# Notebook: an antibody Fv against a uL15/eL18-type ribosomal protein

## The surface under the binder

The target was a large ribosomal subunit protein uL15/eL18 domain-containing protein from Nitrososphaerota; the sequence used may be one domain of it. The binder, an antibody Fv, covered a patch rich in lysine and arginine on the heavy-chain side, and a helix and strand bearing tyrosines and acidic residues on the light-chain side.

Target sequence: MSGSEKRRALCIKVRRMAKRSRFWAAVLRHLEASSRRMRAVNIYRLNGVDAPAGKVLVVGKLLGGGSLKRPLKVVAFDFSDAAYRKVLEAGGEAYYLEEYIDKDGSSKGLVIVG

Starting binder, heavy (VH) and light (VL) chains: VH: QVQLQQPGTELVKPGASVKLSCKASGYTFTSPYMHWVKQRPGQGLEWIGHINTVDGDTNYNEKFKRMATLTVDKSSSTAYMQLSSLTSEDSAVYYCARSYMEDNKLTQYWGQGTSVTVSS VL: EIQMTQTTSSLSASLGDRVTISCRASQDVRKAVNWYQQKPDGTVKLLIYYASRLYSGVPSRFSGSGSGTDYSLTISNLEQEDIATYFCQQLDSFSSTFGGGTKLEIK

A model of the two together, with the target as the first chain:
């Protein structure tokens, strides 16, 4: 399945959730705002995020630039190999957004990175 | 120095509940998650779940969802796991574990474990 | 749920030997594999994380390797204190799982 097809399928799931959740409505807006290409965010950007519960959502692809200074639970549309490694090496957790929606779906304490 | 303190033993009767504690002491933790792991005598490790000690959010292994409840008391820096409707299959050692970053190095701590015996 | 299989439950070796312990995942776990040592007294220690990264303070005779579904822990120059049970763990999925363990004994 291509990245465009995965993105479209994900938008369908998120749109349903957004009907009853302000958080998922915000996620949908981020997904739709990236009309040309999937957003890319490097690891070092996560260090400055005000996420008191240590949970972040990247609506896009996490790339491996920089180093992660604390363990985070990171949910992202996609990860580069280097980004995935660095999240785990910092003692964190890394989940694909699609999997997270199917198996958890909780927005509690999750901070959108954008 | 960070330590995770667990009581050594708990004796309970079948059908009862037990509440296990895991008290963090020493350095202020940097990872919000406390994990719980079960080990029956002569058997392997099973992940029970974890709790976010900042917001109380929990995630459970489906196998344990109906009998384990994770909570946290921030004021005492203590995480709890309540096990309900105990049977002999629940006799095991229960560990808590936590990670943090120190000088850009991952450090992981395990409690010594609480041995729970379910017996008439 | 992702299953982690350690087909060898018990292994005997001599001091100074090179020992390899295997772990197979039921699907690709993207190197999200830790290895743990559990001493006979019950103490659990992390040895290897992310398939091959040595945890701080662990002797260099311990090493890990693998990708995809196949992972291994190698102990070179086996020492008496290495008598323990060794567990792999996957951290790729939402619900983490451990292998069944491999008990290492000295001949």
């Amino acid at each position: 399945m291509s990245g465009s097809e995965k993105r479209r399928a994900l938008c369908i799931k998120v749109r349903r959730m957004a009907k009853r959740s302000r958080f998922w409505a915000a996620v949908l807006r981020h997904l739709e705002a990236s009309s040309r290409r999937m957003r890319a965010v490097n690891i070092y950007r996560l260090n400055g995020v005000d996420a008191p519960a240590g949970k972040v959502l990247v609506v896009g692809k996490l790339l491996g630039g920089g180093s992660l200074k604390r363990p985070l639970k990171v949910v992202a549309f996609d990860f580069s190999d280097a980004a995935y490694r660095k999240v785990l090496e910092a003692g964190g957790e890394a989940y694909y957004l699609e999997e997270y929606i199917d198996k958890d779906g909780s927005s509690k304490g999750l901070v959108i990175v954008g | 120095q960070v330590q995770l303190q667990q009581p050594g033993t708990e004796l309970v009767k079948p059908g009862a509940s037990v509440k296990l504690s895991c008290k963090a002491s020493g350095y202020t933790f940097t990872s919000p998650y406390m994990h719980w792991v079960k080990q029956r005598p002569g058997q392997g490790l099973e992940w029970i779940g974890h709790i976010n000690t900042v917001d109380g959010d929990t995630n459970y292994n489906e196998k344990f969802k109906r009998m384990a409840t994770l909570t946290v008391d921030k004021s005492s820096s203590t995480a709890y796991m309540q096990l309900s409707s105990l049977t002999s299959e629940d006799s095991a050692v229960y560990y808590c574990a936590r990670s943090y970053m120190e000088d850009n190095k991952l450090t992981q701590y395990w409690g010594q474990g609480t041995s729970v015996t379910v017996s008439s | 749920e992702i299953q982690m299989t350690q087909t060898t439950s018990s292994l005997s070796a001599s001091l100074g030997d090179r020992v390899t312990i295997s772990c197979r995942a039921s699907q690709d776990v993207r190197k999200a594999v830790n290895w743990y040592q559990q001493k006979p007294d019950g103490t659990v220690k992390l040895l290897i994380y992310y398939a091959s990264r040595l945890y701080s303070g662990v002797p260099s005779r311990f090493s890990g390797s693998g990708s995809g579904t196949d992972y291994s822990l190698t102990i070179s120059n086996l020492e008496q204190e290495d008598i323990a049970t060794y567990f792999c763990q996957q951290l790729d999925s939402f619900s983490s799982t451990f292998g069944g363990g491999t008990k290492l004994e000295i001949k």

Binder residues carry the prefix H: or L:, and target residues carry none. Numbering runs sequentially along each chain shown. Every structure and binding outcome here was computed, not measured, and would need experiments to confirm it.

In the starting model, CDR-H1 and CDR-H2 sat over A53, K55, P71, K73 and K108. CDR-H3 reached K69, R70, P71 and A90. The light chain covered Y84, R85, L88 and E89, then Y95, Y96, Y100 and K103. Each round changed the best design so far, called the parent sequence, and a variant replaced it only if predicted to bind better.

## CDR-H2 beside A53 and the lysines

Round 1 tested the mutation H:D57E. H:D57 formed a salt bridge with K55 and packed against K108. Against the target, the H:D57E variant was predicted to perform on par with the parent sequence, which stayed unchanged. The modelled glutamate bridged both K55 and K73 and touched S106, but gave up K108. Keeping the negative charge among lysines probably explains the tolerance.

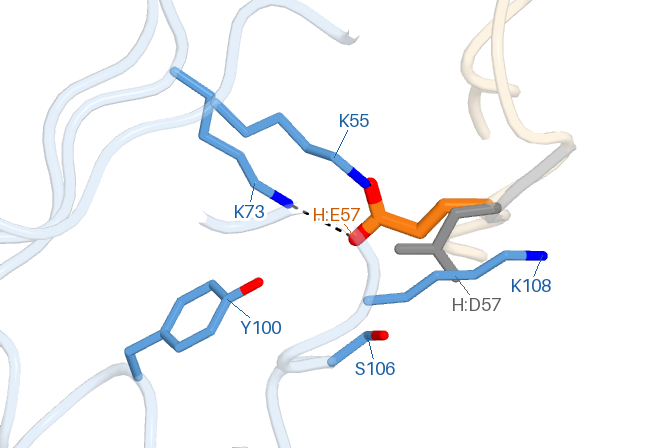
Close-up of H:D57E with target residues K55, K73, S106 and K108; old side chain gray, new one orange, target residues blue. Each close-up shows one of several predicted models, with close polar atoms joined by dashes; a bond that most other predictions lack is treated as absent in the text.

Round 2 tested H:N52T. The side chain of H:N52 hydrogen-bonded to the backbone of A53. Log entry for H:N52T: binder likely much looser than the parent sequence, which was kept. Threonine made only marginal contact with A53, and H:D57 lost its packing on K108. H:P32 gained contact with P71, and H:Y33 a hydrogen bond to the backbone of K73. The lost asparagine hydrogen bond was the likeliest cause.

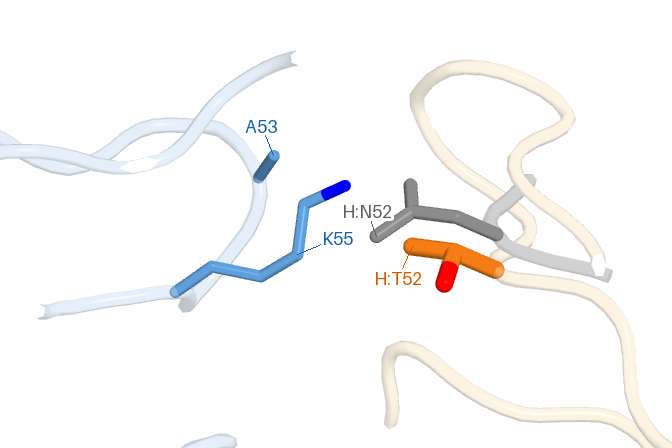
Close-up of H:N52T with target residues A53 and K55.

Round 3 tested H:V54G, next to the same spot. H:V54 packed its small hydrophobic side chain on A53. As far as binding the target goes, H:V54G was predicted to be detrimental, and the parent sequence stood. Glycine kept no steady contact with the target. Nearby, H:H50 lost its hydrogen bond to E93, the backbone of H:D55 lost its bond to K108, and H:D57 no longer packed on K108; H:Y33 gained packing on E93. Glycine has no side chain to fill the space valine had occupied, which probably weakened this part of the loop's hold.

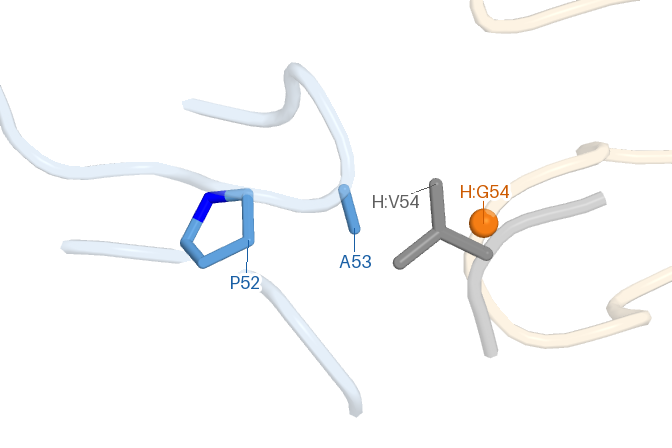
Close-up of H:V54G with target residues P52 and A53.

## CDR-L3 on Y95, Y100 and K103

Round 4 paired H:D57E with L:F94S. The first was the swap from round 1. At the second site, L:F94 packed on Y95, Y100, K103 and D104. Against the target, the double variant was predicted to perform worse than the parent sequence, so neither mutation was carried forward. H:E57 again bridged K55 and K73, while L:S94 kept only Y95. H:D55 also lost its contacts with K108, and H:M101 its packing on R70. Since H:D57E alone had been neutral, the loss probably came mostly from L:F94S, which put a small polar group where a large hydrophobic one had been.

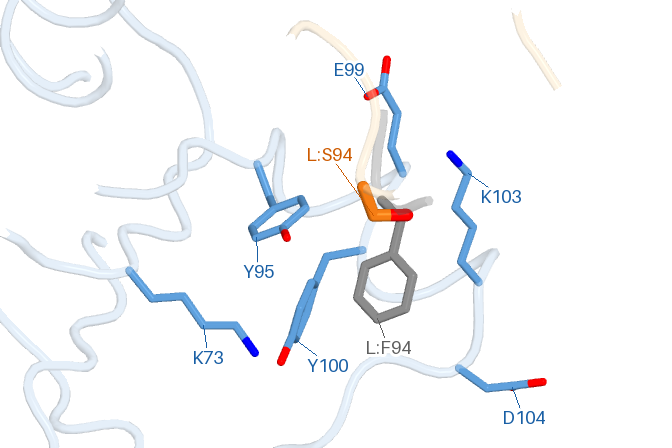
Close-up of L:F94S with target residues Y95, Y100, K103 and D104.

## CDR-H3 over K69, R70, P71 and A90

Round 5 tested H:M101L. H:M101 lay across K69, R70, P71 and A90. Log entry for H:M101L: binder likely tighter than the parent sequence. The mutation was kept, and H:L101 became part of the new parent. Leucine still packed on K69, R70 and A90 but no longer on P71, so the contacts did not explain the predicted gain.

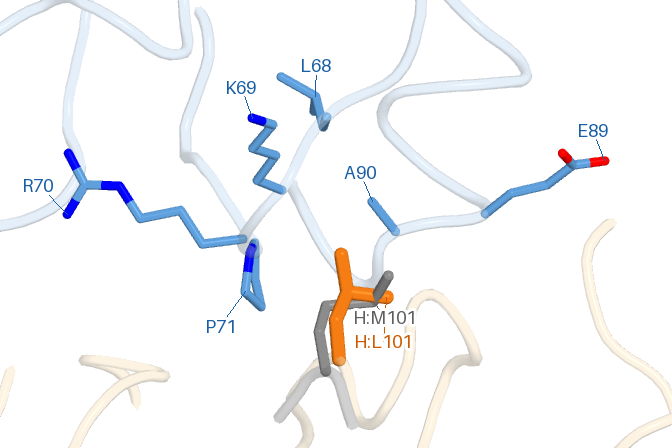
Close-up of H:M101L with target residues K69, R70, P71 and A90.

Round 6 combined H:L101F with L:R30E. H:L101 held the contacts just described; L:R30, in CDR-L1, packed on Y84 and Y96 and hydrogen-bonded to Y96. As far as binding the target goes, the pair was predicted to be strongly detrimental, and the parent sequence was retained. Neither new side chain could be placed reliably, so the model showed no replacement contacts. Reversing the charge at L:30 may have hurt, but the pair could not be separated.

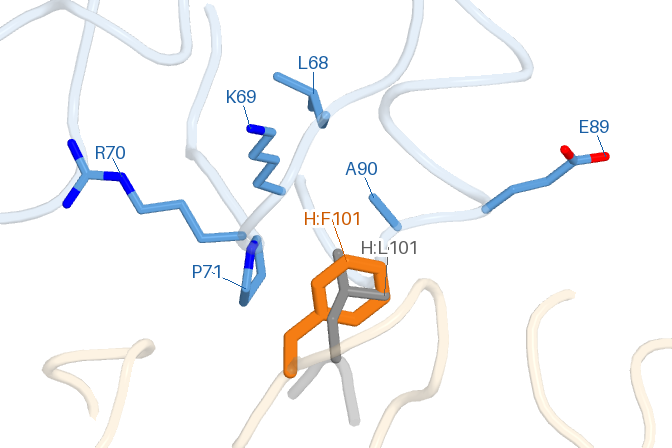
Close-up of H:L101F with target residues K69, R70, P71 and A90.

## A53 again, then CDR-L3

Round 7 returned to H:N52, this time with H:N52D. The asparagine still hydrogen-bonded to the backbone of A53. Against the target, the H:N52D variant was predicted to perform far worse than the parent sequence, which did not change. The aspartate had no dependable modelled position. As with threonine, the likely problem was losing the asparagine's amide, and nearby K55 evidently did not make the acid a good substitute.

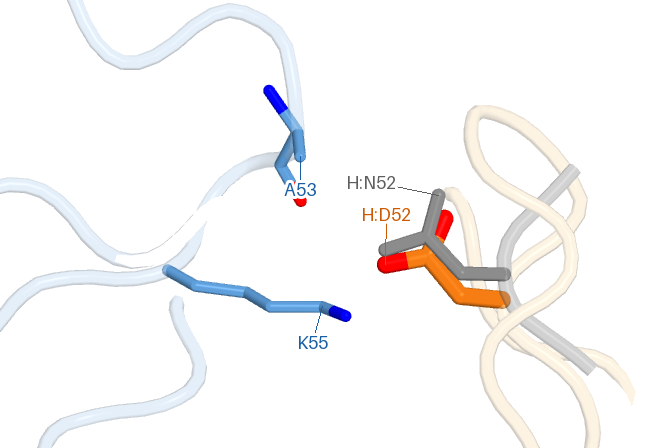
Close-up of H:N52D with target residues A53 and K55.

Round 8 changed two CDR-L3 residues together, L:D92F and L:F94L. L:D92 hydrogen-bonded to Y84, and L:F94 packed on Y95, Y100 and K103. Log entry for the pair: binder likely tighter than the parent sequence. Both mutations were carried forward with H:M101L. L:F92 now packed on Y96, and L:L94 held the same three residues as the phenylalanine before it. L:R30 gained a salt bridge with D81, L:S93 a hydrogen bond to E99, and H:S31 packing on P71. An aromatic ring against Y96 may have helped, though credit could not be divided between the two mutations.

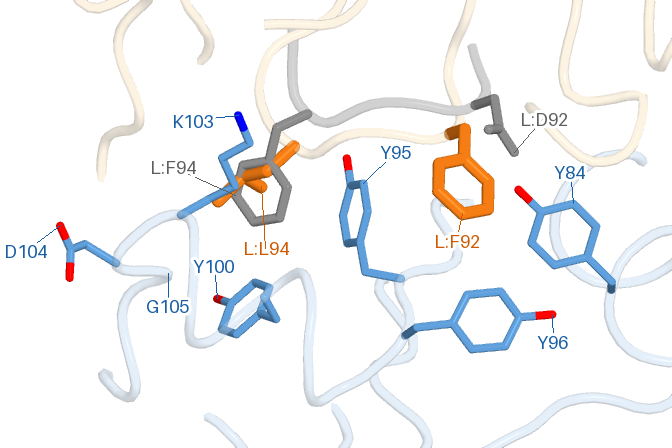
Close-up of L:D92F and L:F94L with target residues Y84, Y95, Y96, Y100 and K103.

Round 9 combined H:L101F with L:F92L. In this parent H:L101 packed on R70, P71 and A90, and L:F92 on Y96. As far as binding the target goes, the pair was predicted to be detrimental, and the parent sequence stayed. H:F101 covered K69, R70, P71 and A90, but L:L92 made only faint contacts around Y96, and L:S93 lost its bond to E99. The weaker light-chain contacts were the more visible change, yet the two mutations remained entangled.

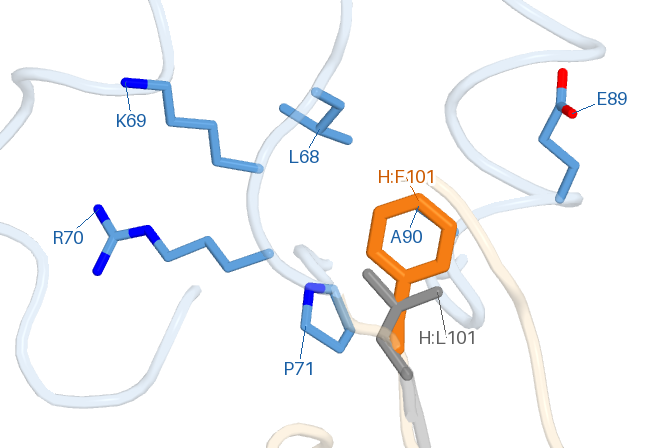
Close-up of H:L101F with target residues K69, R70, P71 and A90.

## The heavy-chain loops near K55 and P71

Round 10 joined H:D55T to H:S99M. H:D55 made a salt bridge with K55, packed on A53 and K108, and hydrogen-bonded to K108 through its backbone; H:S99 only grazed G91. Against the target, the double variant was predicted to perform far worse than the parent sequence, which was kept. H:T55 retained A53 alone, and H:M99 still only grazed G91. H:Y33 moved from K55 and K73 towards E93, H:S31 lost P71, and H:D57 gained a salt bridge with K73. Losing the acid that faced K55 was the likeliest cause, though H:S99M was never tested alone.

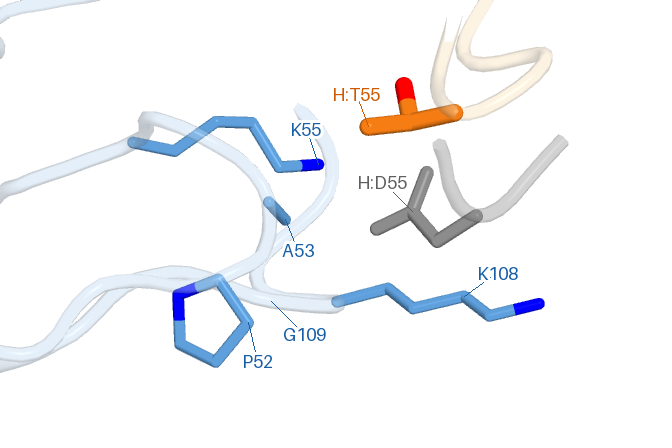
Close-up of H:D55T with target residues A53, K55 and K108.

Round 11 combined H:T30F with H:L101M. H:T30 packed on P71, and H:L101 on R70, P71 and A90. Log entry for the pair: binder likely on par with the parent sequence, which stood. H:F30 made only slight contact with P71, and H:M101 kept R70 and A90. The modest change in contacts fitted a neutral result, but opposing effects could have cancelled.

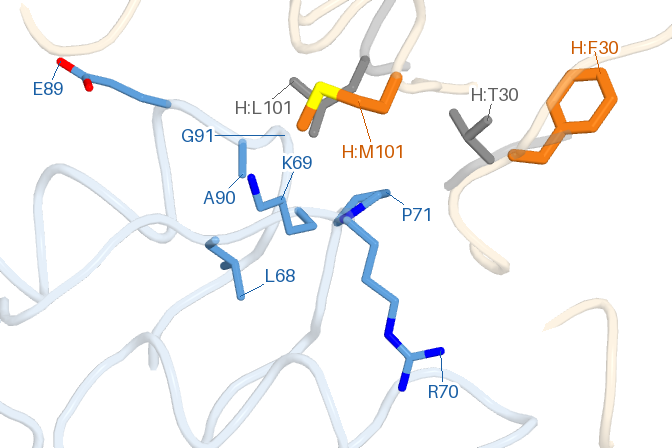
Close-up of H:T30F and H:L101M with target residues R70, P71 and A90.

Round 12 tested H:S31G. H:S31 packed on P71. As far as binding the target goes, H:S31G was predicted to be neutral, and the parent sequence was unchanged. The glycine scarcely met P71, but neighbouring H:P32 took up the packing, which probably compensated.

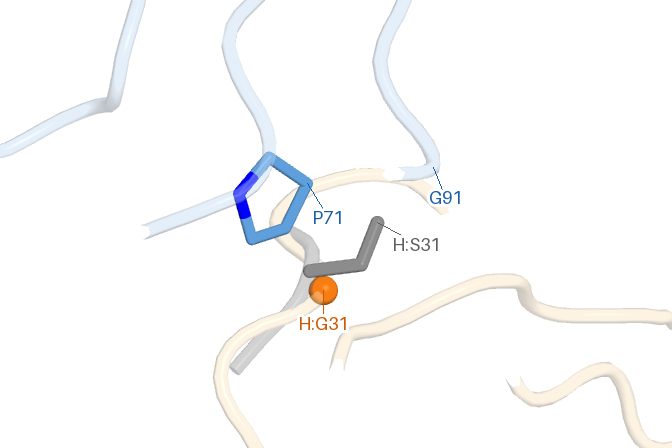
Close-up of H:S31G with target residue P71.

## The Y84–L88 helix and the E93 side

Round 13 paired H:D57A with L:Y50N. H:D57 bridged K55, hydrogen-bonded to S106 and packed on K108; L:Y50, in CDR-L2, packed on Y84, R85 and L88. Against the target, the double variant was predicted to perform far worse than the parent sequence, which remained in place. Neither new residue had a trustworthy modelled position. One mutation removed a charge and the other an aromatic ring, and their shares could not be told apart.

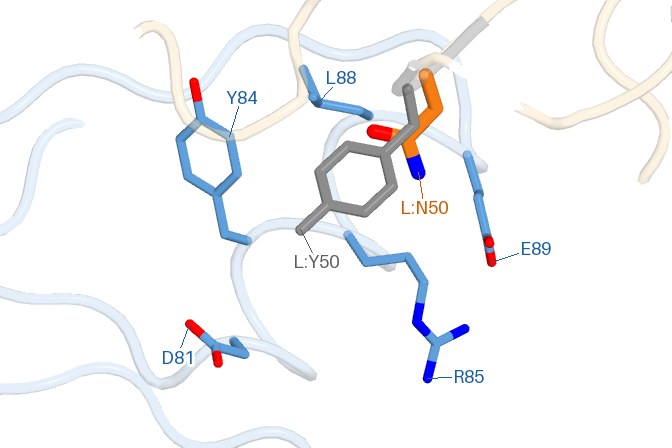
Close-up of L:Y50N with target residues Y84, R85 and L88.

Round 14 tested H:H35D. H:H35 made only a weak contact with E93. Log entry for H:H35D: binder likely on par with the parent sequence, so the mutation was not adopted. H:D35 had no lasting contact with the target. H:Y33 lost K55 and K73, and L:S93 lost E99, so the contacts did not explain why the prediction held level.

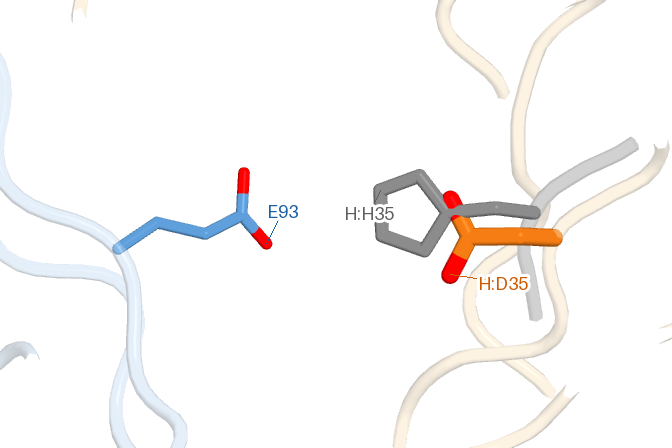
Close-up of H:H35D with target residue E93.

## The best design and what this target wants

The best design was the parent sequence from round 8, carrying H:M101L, L:D92F and L:F94L. It was predicted to bind far better than the starting binder.

Final binder, heavy and light chains: VH: QVQLQQPGTELVKPGASVKLSCKASGYTFTSPYMHWVKQRPGQGLEWIGHINTVDGDTNYNEKFKRMATLTVDKSSSTAYMQLSSLTSEDSAVYYCARSYLEDNKLTQYWGQGTSVTVSS VL: EIQMTQTTSSLSASLGDRVTISCRASQDVRKAVNWYQQKPDGTVKLLIYYASRLYSGVPSRFSGSGSGTDYSLTISNLEQEDIATYFCQQLFSLSSTFGGGTKLEIK

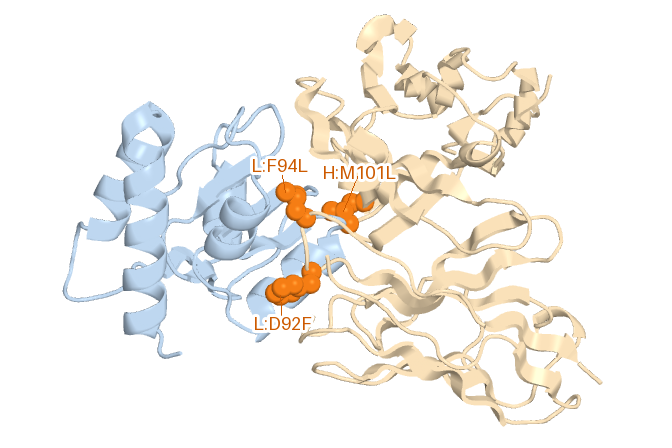
The whole final complex, target pale blue and binder pale orange, with the side chains that differ from the start as orange spheres.

On the heavy-chain side, the predictions favoured asparagine at H:52, facing the A53 backbone; both threonine and aspartate there were heavily penalised. They favoured a small hydrophobic side chain at H:54 over glycine. Near K55, K73 and K108 they favoured acids: H:57 accepted aspartate or glutamate, while the cases against H:D57A and H:D55T came from paired mutations. At H:101, leucine was preferred to methionine in the single swap, and phenylalanine appeared only in losing pairs. H:S31 and H:H35 looked tolerant.

On the light-chain side, the predictions favoured a sizeable hydrophobic residue at L:94, against Y95, Y100 and K103, and disfavoured serine. Phenylalanine at L:92, beside Y96, looked promising, and leucine there less so, though both were tested in company. An arginine at L:30, near D81 and Y96, and a tyrosine at L:50, on Y84, R85 and L88, seemed worth keeping, with the same reservation. The changes to avoid were those that stripped acids from the lysine side, lost the H:52 amide, or put small polar groups where the tyrosines needed hydrophobic cover.